# Antibody substitutions at the surface of a PqqD family protein

## The starting interface

The starting design is an antibody Fv set against a bacterial PqqD family protein, which it meets mainly through the heavy chain.

Target: MVGLIKKEFERRKGLSPDILRRARPVRNPVVESEAIENGVVLRAPLDSQPRPWLAKLARKMKLPETRTFELEAVGATVWELCDGKRTFGGIADELRKRYKMNRLEAEASLTAFLQTLTQRRLITMLLPKEEKKR

Starting design: VH: EVKLEESGGGLVQPGGSMKLSCAASGFTSIDITMDWVRQSPEKGLEWVAEIVIFWDFTATNYAESVKGRFTISRDDSRSVVYLQMNNLKPEDTGIYYCTGRNFVYWGQGTTLTVSS VL: DIVLTQSPASLAVSLGQRATISCRASESLLFEGKNFLNWFQQKAGQPPKFLIYAASKLHSGVPARFSGSGSGTDFSLIIHPVEEDDTAVYFCQQTYSNPITFGGGTKLEIK

The predicted pose of the binder on its target:
Amino acid sequence: MVGLIKKEFERRKGLSPDILRRARPVRNPVVESEAIENGVVLRAPLDSQPRPWLAKLARKMKLPETRTFELEAVGATVWELCDGKRTFGGIADELRKRYKMNRLEAEASLTAFLQTLTQRRLITMLLPKEEKKR
Amino acid sequence: EVKLEESGGGLVQPGGSMKLSCAASGFTSIDITMDWVRQSPEKGLEWVAEIVIFWDFTATNYAESVKGRFTISRDDSRSVVYLQMNNLKPEDTGIYYCTGRNFVYWGQGTTLTVSS
Amino acid sequence: DIVLTQSPASLAVSLGQRATISCRASESLLFEGKNFLNWFQQKAGQPPKFLIYAASKLHSGVPARFSGSGSGTDFSLIIHPVEEDDTAVYFCQQTYSNPITFGGGTKLEIK
């Protein structure tokens, strides 16, 4: 489990920890959210107007037109903080304050959670300006 | 608001290569389909390529005139779409646009000139 | 490949009057009750601007003086009343099947 998570993270980016901490997660605007008692429900349509070949493929594969995800209270907090302005580090610091986590716990949990949200196309990780490779 | 910015165009000799980039600002990562469209006086607007993220897989499709020479790719974590263009021909000359959300959003375009 | 034929190639219209631009497809663009035909406006030195989708649906922020009509193979873009800001080239586009294709364009000038 840990090895698979680490390998996937490394495969995706090969980014330094400093660059990742300055990344800004942002909610995808097509995702609808609805507050519930202890969290939030996210609804992400497949496409607003899919082209016929894509619509046919989705139907052949029996894929739903809208994906639904439910986030618990902590996840709902992270979702709210994904405003495209706060960095990963800033969100991690908020989690430390609110839930009394140490830095390693907050960053590890946040990394795993944001990776899941990114894989599900619910957020995008905005990287800082392209840095020169040396 | 979504903004698309192309870069990487310029002058290149026939047979050469060029890589275009399309950087998205704002919130564009959930666009399932991204496209490249080019424009020239001779051929007008011409669709070049699409890249589709569809659940767990990625599909690409190309115009016949560029198939085998051009490769579209994307890096969603950087909100960037790429167009790698190899074995360029004079008829590839034109303004290249990146477009998203089923052609709702367009960049300003980047000009490619293939000439000796 | 689906060919889109626009007419006229150019059109001069007096301010406040009606402009009608035609687009004919070589095959029907209708799929599950929806026409896969878009309209774009392009001004000199600018990218195309999305106006109308599904033949007749206005994109958010587009003035109500733009409208689209038609189904299957015959489509029209209507601008009424025409304003000076409407000087541009107008394109239809089909997204029914690959390769995606565009019309040749219609240049609208205001007298």

Numbering is sequential along each chain rather than by an antibody scheme. H: and L: mark the binder's heavy and light chains, and unprefixed residues belong to the target. All structures and binding effects, however plausible, are computed predictions rather than measurements.

Arg51 forms salt bridges with H:Asp35 and H:Glu50 and lies against H:Phe103. In CDR-H2, H:Phe54, H:Trp55 and H:Phe57 cover a hydrophobic patch that includes Leu46, Leu54, Leu57 and Leu63. CDR-L1 reaches Pro52, Lys56 and Arg59. Each step modifies the current lead, the best design so far, and is compared with it.

## The CDR-H3 region and its flanking loops

In step 1, H:N102Y with L:F31M is predicted to weaken binding. In the current lead, H:Asn102 of CDR-H3 hydrogen-bonds to Asp47, Arg51 and the Gln49 backbone, while L:Phe31 rests against Pro52 and Lys56. The variant cannot be placed reliably. Tyrosine may be too bulky for this polar site, although losing the light-chain ring could also matter.

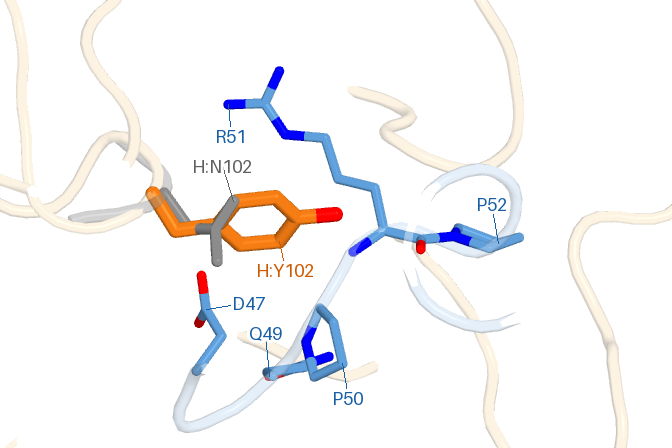
H:N102Y is overlaid on the earlier pose near Asp47, Gln49 and Arg51, with the old side chain gray, the new one orange and target residues blue. These views use one predicted model apiece and draw its polar contacts as dashes; the text counts only contacts that most of the models share.

According to the structural model, step 2, H:I30P with H:R101K, leaves binding essentially unaffected. The binder moves, and proline loses the contact that H:Ile30 of CDR-H1 makes with Arg121. Neither arginine nor lysine at H:101 engages the target consistently. The isoleucine contact appears dispensable, but the pair is not retained.

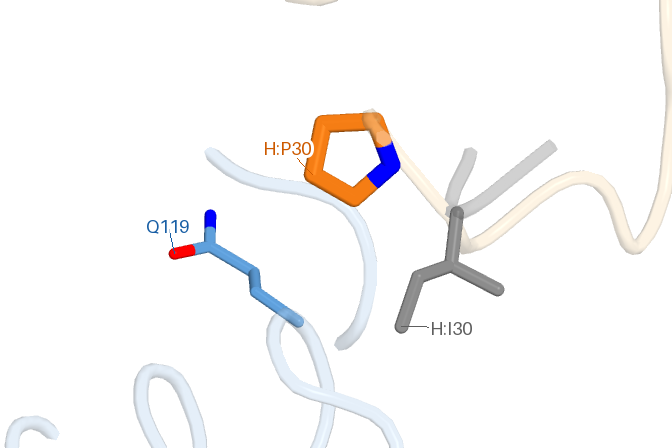
H:I30P is shown near Gln119, with the old binder overlaid on the new pose.

Relative to the current lead, L:K34V in step 3 seems to leave predicted complex formation unaffected and is set aside. Despite some repositioning, both side chains only graze Gln49, so charge probably counts for little at this edge of CDR-L1.

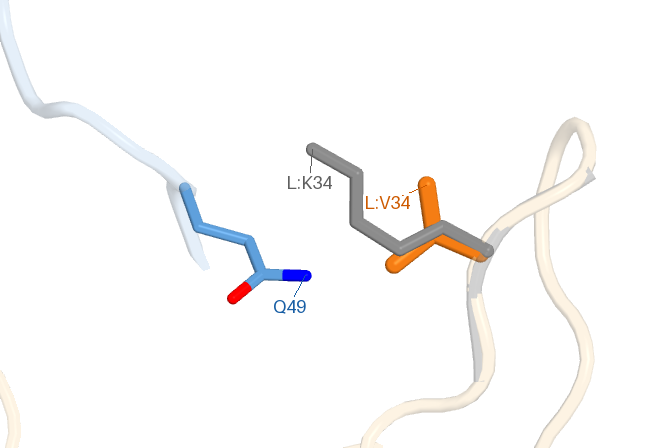
L:K34V is shown beside Gln49, with the old binder overlaid on the new pose.

## CDR-H1, CDR-H2 and the light-chain rim

Introducing H:G26F in step 4 is expected to make the Fv a stronger binder, and the variant becomes the current lead. Glycine has no lasting contact, whereas phenylalanine extends from CDR-H1 to Val26. As the Fv resettles, H:Ile30 meets Ala44 and H:Trp55 gains a backbone hydrogen bond with Arg121, while L:Ile100 leaves Arg51. The benefit may come from the new placement as much as from the ring.

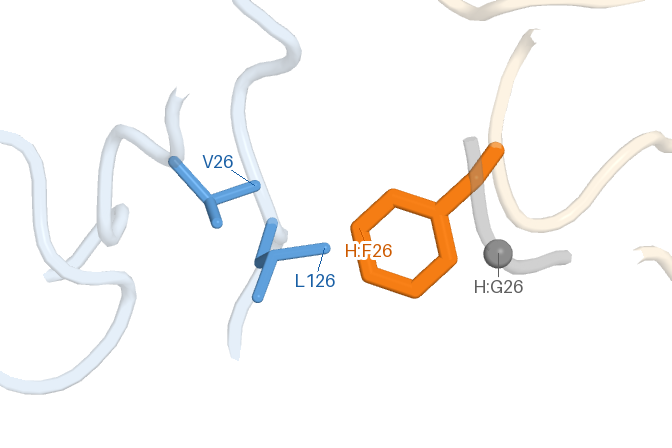
H:G26F is shown near Val26 and Leu126, with the old binder overlaid on the new pose.

Step 5 combines H:I30A, H:W55G, L:K34Y and L:Y53S, and the predicted effect is unfavorable. Glycine gives up the contacts of H:Trp55 with Leu46, Leu63, Pro64 and Arg67, and alanine gives up those of H:Ile30 with Ala44, Arg67 and Arg121. L:Tyr34 takes over the Gln49 contact from framework residue L:Tyr53, while H:Asn102 loses its bond to Asp47. Uncovering the hydrophobic patch is a plausible cost, though it is not isolated here.

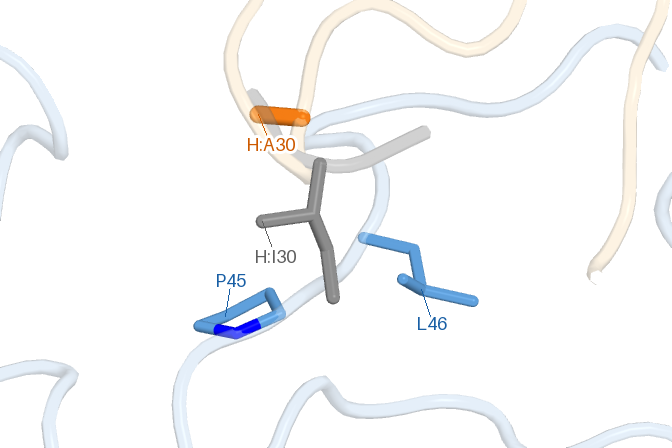
H:I30A is shown near Pro45 and Leu46, with the old binder overlaid on the new pose.

For L:S60N in step 6, predicted affinity is unaltered, and the current lead stands. Neither residue at this CDR-L2 position holds a target contact, and a new contact between H:Ala59 and Trp53 brings no evident benefit.

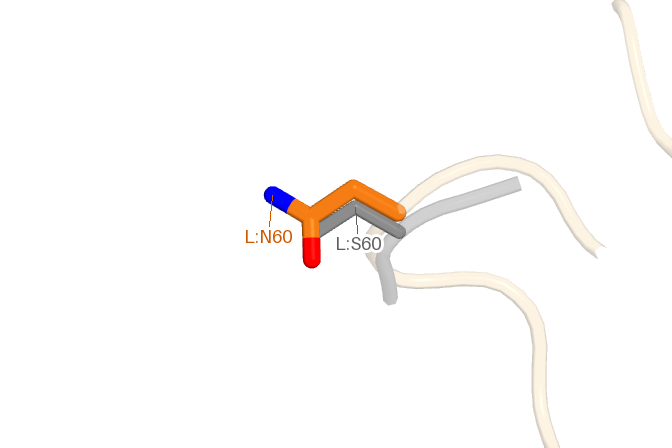
L:S60N is shown with no target residue close enough to draw.

In step 7, H:S29M, H:I53W, L:E32Y and L:N98Y together are predicted to weaken binding greatly. In the current lead, H:Ile53 lies against Arg121 and L:Glu32 pairs with Arg59, while H:Ser29 and L:Asn98 only skirt the target. No dependable complex emerges for the variant. Every replacement is larger and one removes a salt bridge, so crowding and lost charge pairing are both possible causes.

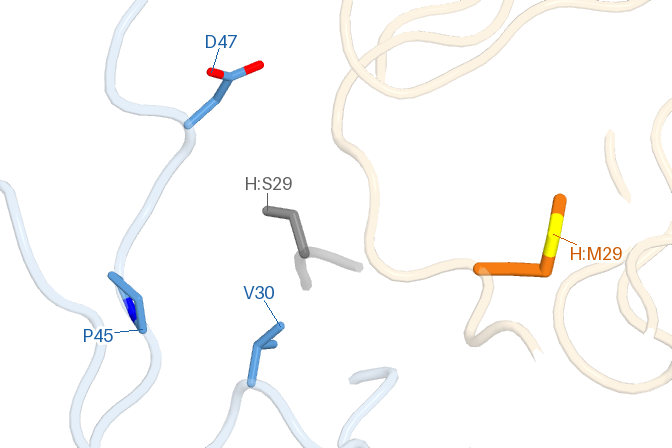
H:S29M is overlaid on the earlier pose near Val30, Pro45 and Asp47.

The model indicates that step 8, H:F27W with L:E32D, leaves binding about the same, and neither is kept. Tryptophan reaches Arg121, where phenylalanine only brushes Asn28, Pro29 and Thr124, and the shorter acid preserves the Arg59 salt bridge. H:Asp31 also approaches the like-charged Asp47, which may offset any gain.

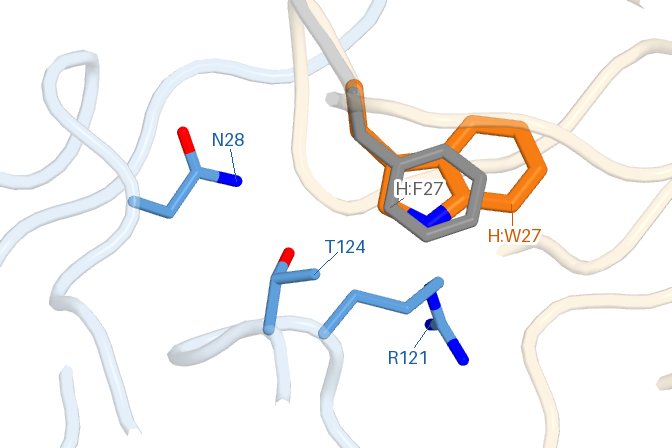
H:F27W is shown with Asn28, Arg121 and Thr124.

## Around Arg121, Gln119 and the Asp47 loop

Against the current lead, step 9, comprising H:T28S, H:F54Y, H:R101D and L:S60N, seems to favor complex formation in the model, and all are carried forward. H:Tyr54 keeps the phenylalanine's contacts with Leu46, Leu54, Ala58 and Leu63, and adds a hydrogen bond to the Pro64 backbone. H:Asp101 replaces an unengaged arginine and forms a salt bridge with Arg121. H:Ser28 remains marginal and L:Asn60 stays clear of the target.

The Fv also moves, bringing H:Phe26 against Arg12, Thr111 and Gln115 and taking H:Ile30 and H:Trp55 off Arg121. The added hydroxyl and reversed charge are both reasonable explanations, but their contributions cannot be separated.

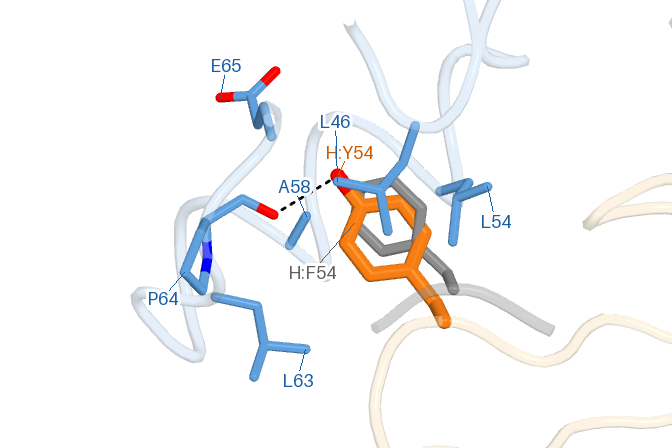
H:F54Y is shown among Leu46, Leu54, Ala58, Leu63 and Pro64, with the old binder overlaid on the new pose.

Introducing H:S28D, H:Y105F, L:F31Q and L:N98L in step 10 is expected to give a weaker binder. Glutamine loses the ring's contact with Lys56 and scarcely reaches Pro52. H:Asp28 is peripheral and H:Phe105 makes no lasting contact. Although L:Leu98 gains Trp53, H:Val52 loses it, and the H:Tyr54 hydrogen bond disappears. As in step 1, removing L:Phe31 accompanies a decline, which suggests a role for the ring without establishing it.

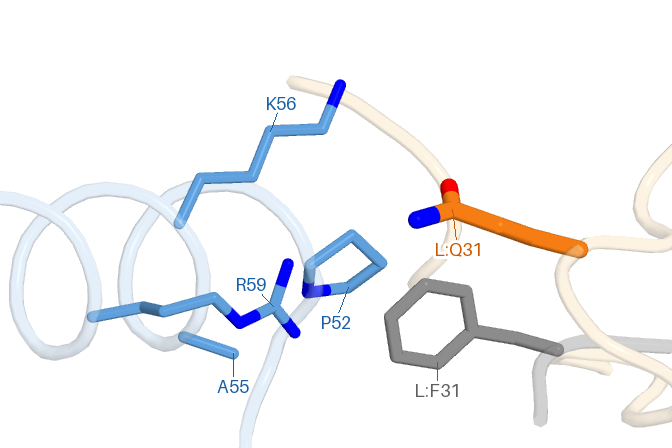
L:F31Q is shown with Pro52, Lys56 and Arg59.

Step 11 evaluates H:N102G alone, and the prediction is unfavorable. Glycine cannot reproduce the asparagine's hydrogen bonds to Asp47, Arg51 and the Gln49 backbone. H:Thr33 now bonds to Asp47 and H:Asp101 to Ser48, but these apparently fail to compensate, and H:Asp101 comes close to the negative charge of Asp47.

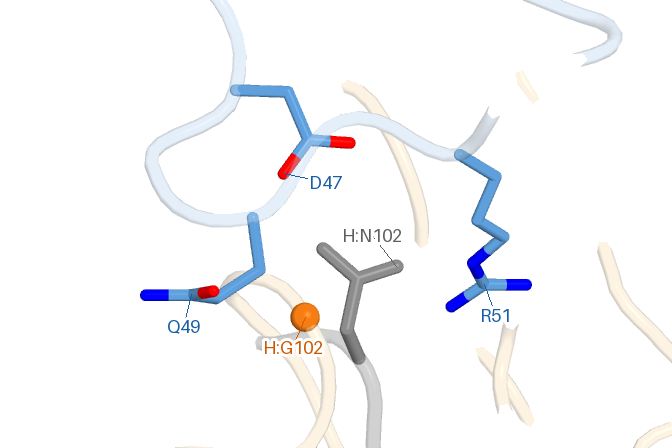
H:N102G is shown with Asp47, Gln49 and Arg51.

For H:F26G with H:N102G in step 12, predicted affinity is improved, and the pair enters the current lead. The asparagine's bonds are again lost, as are the contacts of H:Phe26 with Arg12, Leu15, Thr111 and Gln115. CDR-H1 relocates: H:Phe27 leaves Leu20, Leu114 and Gln115 for Gln119, the H:Ser28 backbone bonds to that of Gln119, and H:Asp31 pairs with Arg67.

This variant differs from that of step 11 only at H:26, so restoring glycine there helps when H:102 is also glycine. The ring that is useful in step 4 may now obstruct a better seating of the loop.

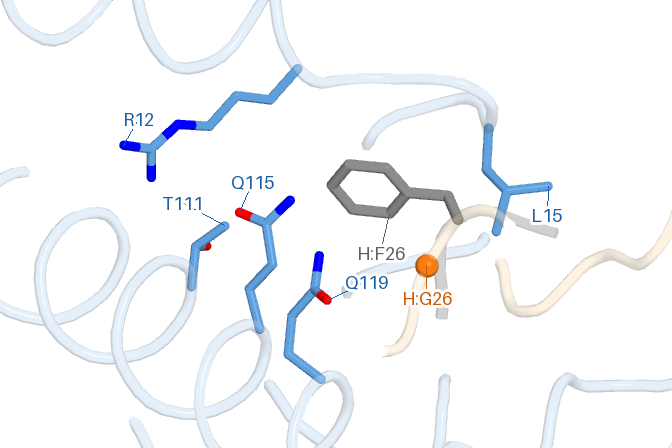
H:F26G is shown with Arg12, Leu15, Thr111, Gln115 and Gln119.

## Arg51 and the adjoining helix

In step 13, H:F103E with L:I100Q is predicted to weaken binding. Glutamate replaces the ring's contact with Arg51 by a salt bridge, while L:100 stays at the fringe of that arginine. Since Arg51 already has acidic partners, another acid may not repay the cost of shedding water and losing the aromatic cover. A contribution from the glutamine cannot be excluded.

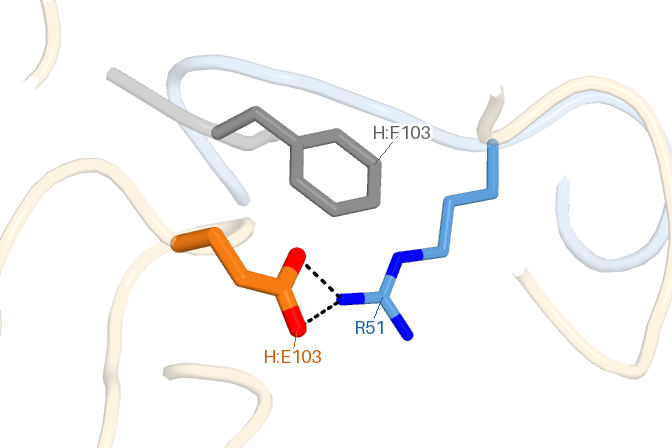
H:F103E is shown beside Arg51.

According to the structural model, step 14, L:F36W with L:H59A, increases binding, and both are adopted. Tryptophan keeps the Pro52 contact and offers a broader ring, whereas L:59 stays away from the target. Elsewhere, H:Phe57 gains Leu54, H:Val104 meets Gln49, and the backbones of H:Asp101 and Gln49 bond. A closer fit around Pro52 is plausible, but neither substitution is tested alone.

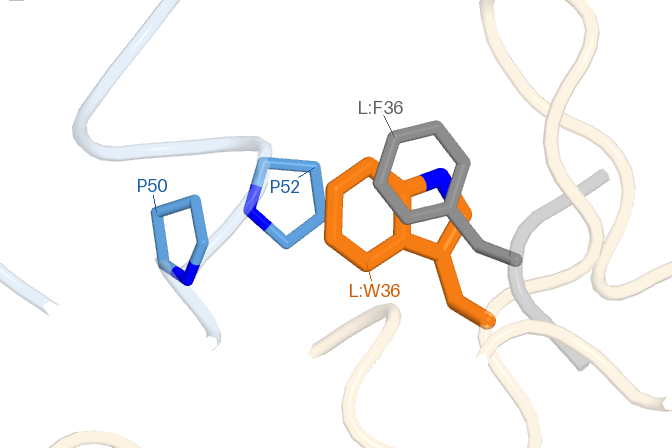
L:F36W is shown with Pro50 and Pro52.

Compared with the current lead, H:I30D with H:F57Y in step 15 seems to favor complex formation in the model, and both are retained. H:Tyr57 keeps Leu54 and Leu57 and extends to Met61. H:30 has no persistent contact before or after, but nearby H:Ser28 gains hydrogen bonds to Gln119, while H:Val104 leaves Gln49. Either wider coverage of the helix or an adjustment of CDR-H1 could account for the gain.

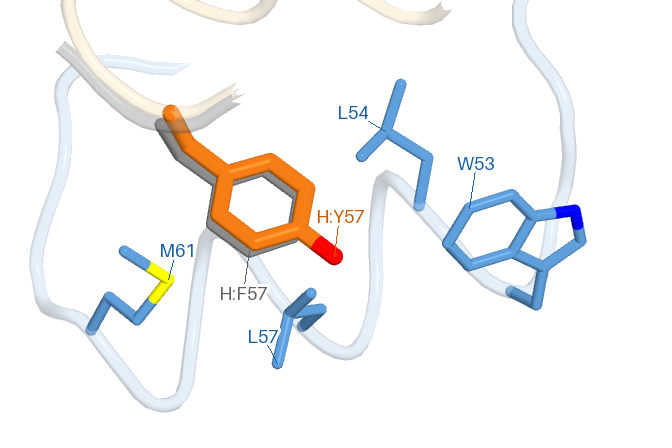
H:F57Y is shown with Trp53, Leu54, Leu57 and Met61.

## The interface as a whole

The step 15 design is the best overall, with a confidently modelled interface and far better predicted binding than the start. It carries H:T28S, H:I30D, H:F54Y, H:F57Y, H:R101D, H:N102G, L:F36W, L:H59A and L:S60N.

Final design: VH: EVKLEESGGGLVQPGGSMKLSCAASGFSSDDITMDWVRQSPEKGLEWVAEIVIYWDYTATNYAESVKGRFTISRDDSRSVVYLQMNNLKPEDTGIYYCTGDGFVYWGQGTTLTVSS VL: DIVLTQSPASLAVSLGQRATISCRASESLLFEGKNWLNWFQQKAGQPPKFLIYAASKLANGVPARFSGSGSGTDFSLIIHPVEEDDTAVYFCQQTYSNPITFGGGTKLEIK

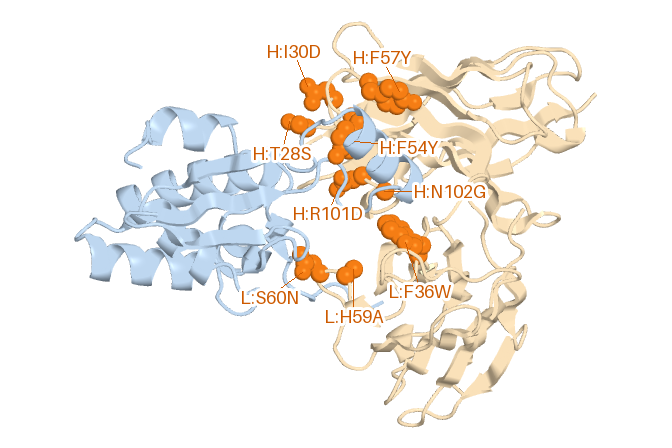
The final complex is shown with the target pale blue, the binder pale orange and side chains that differ from the start as orange spheres.

The predictions favor aromatic cover of the target's hydrophobic patch, with H:Tyr54 and H:Trp55 over Leu46 and Leu63 and H:Tyr57 along Leu54, Leu57 and Met61. Rings at L:31 and L:36 similarly suit Pro52. Acids are favored opposite the arginines: H:Asp35 and H:Glu50 at Arg51, H:Asp31 at Arg67 and Arg121, H:Asp101 at Arg121, and glutamate or aspartate at L:32 for Arg59. A small polar residue at H:28 bonds to Gln119, and H:Thr33 bonds to Asp47.

The predictions disfavor designs that strip the rings from H:55, H:103 or L:31, put tyrosine at H:102, or enlarge several interface residues at once, although this evidence comes from combined substitutions. H:26 and H:102 are best chosen together, since glycine at H:102 is disfavored with H:Phe26 but belongs to the best predicted interface when H:26 is also glycine.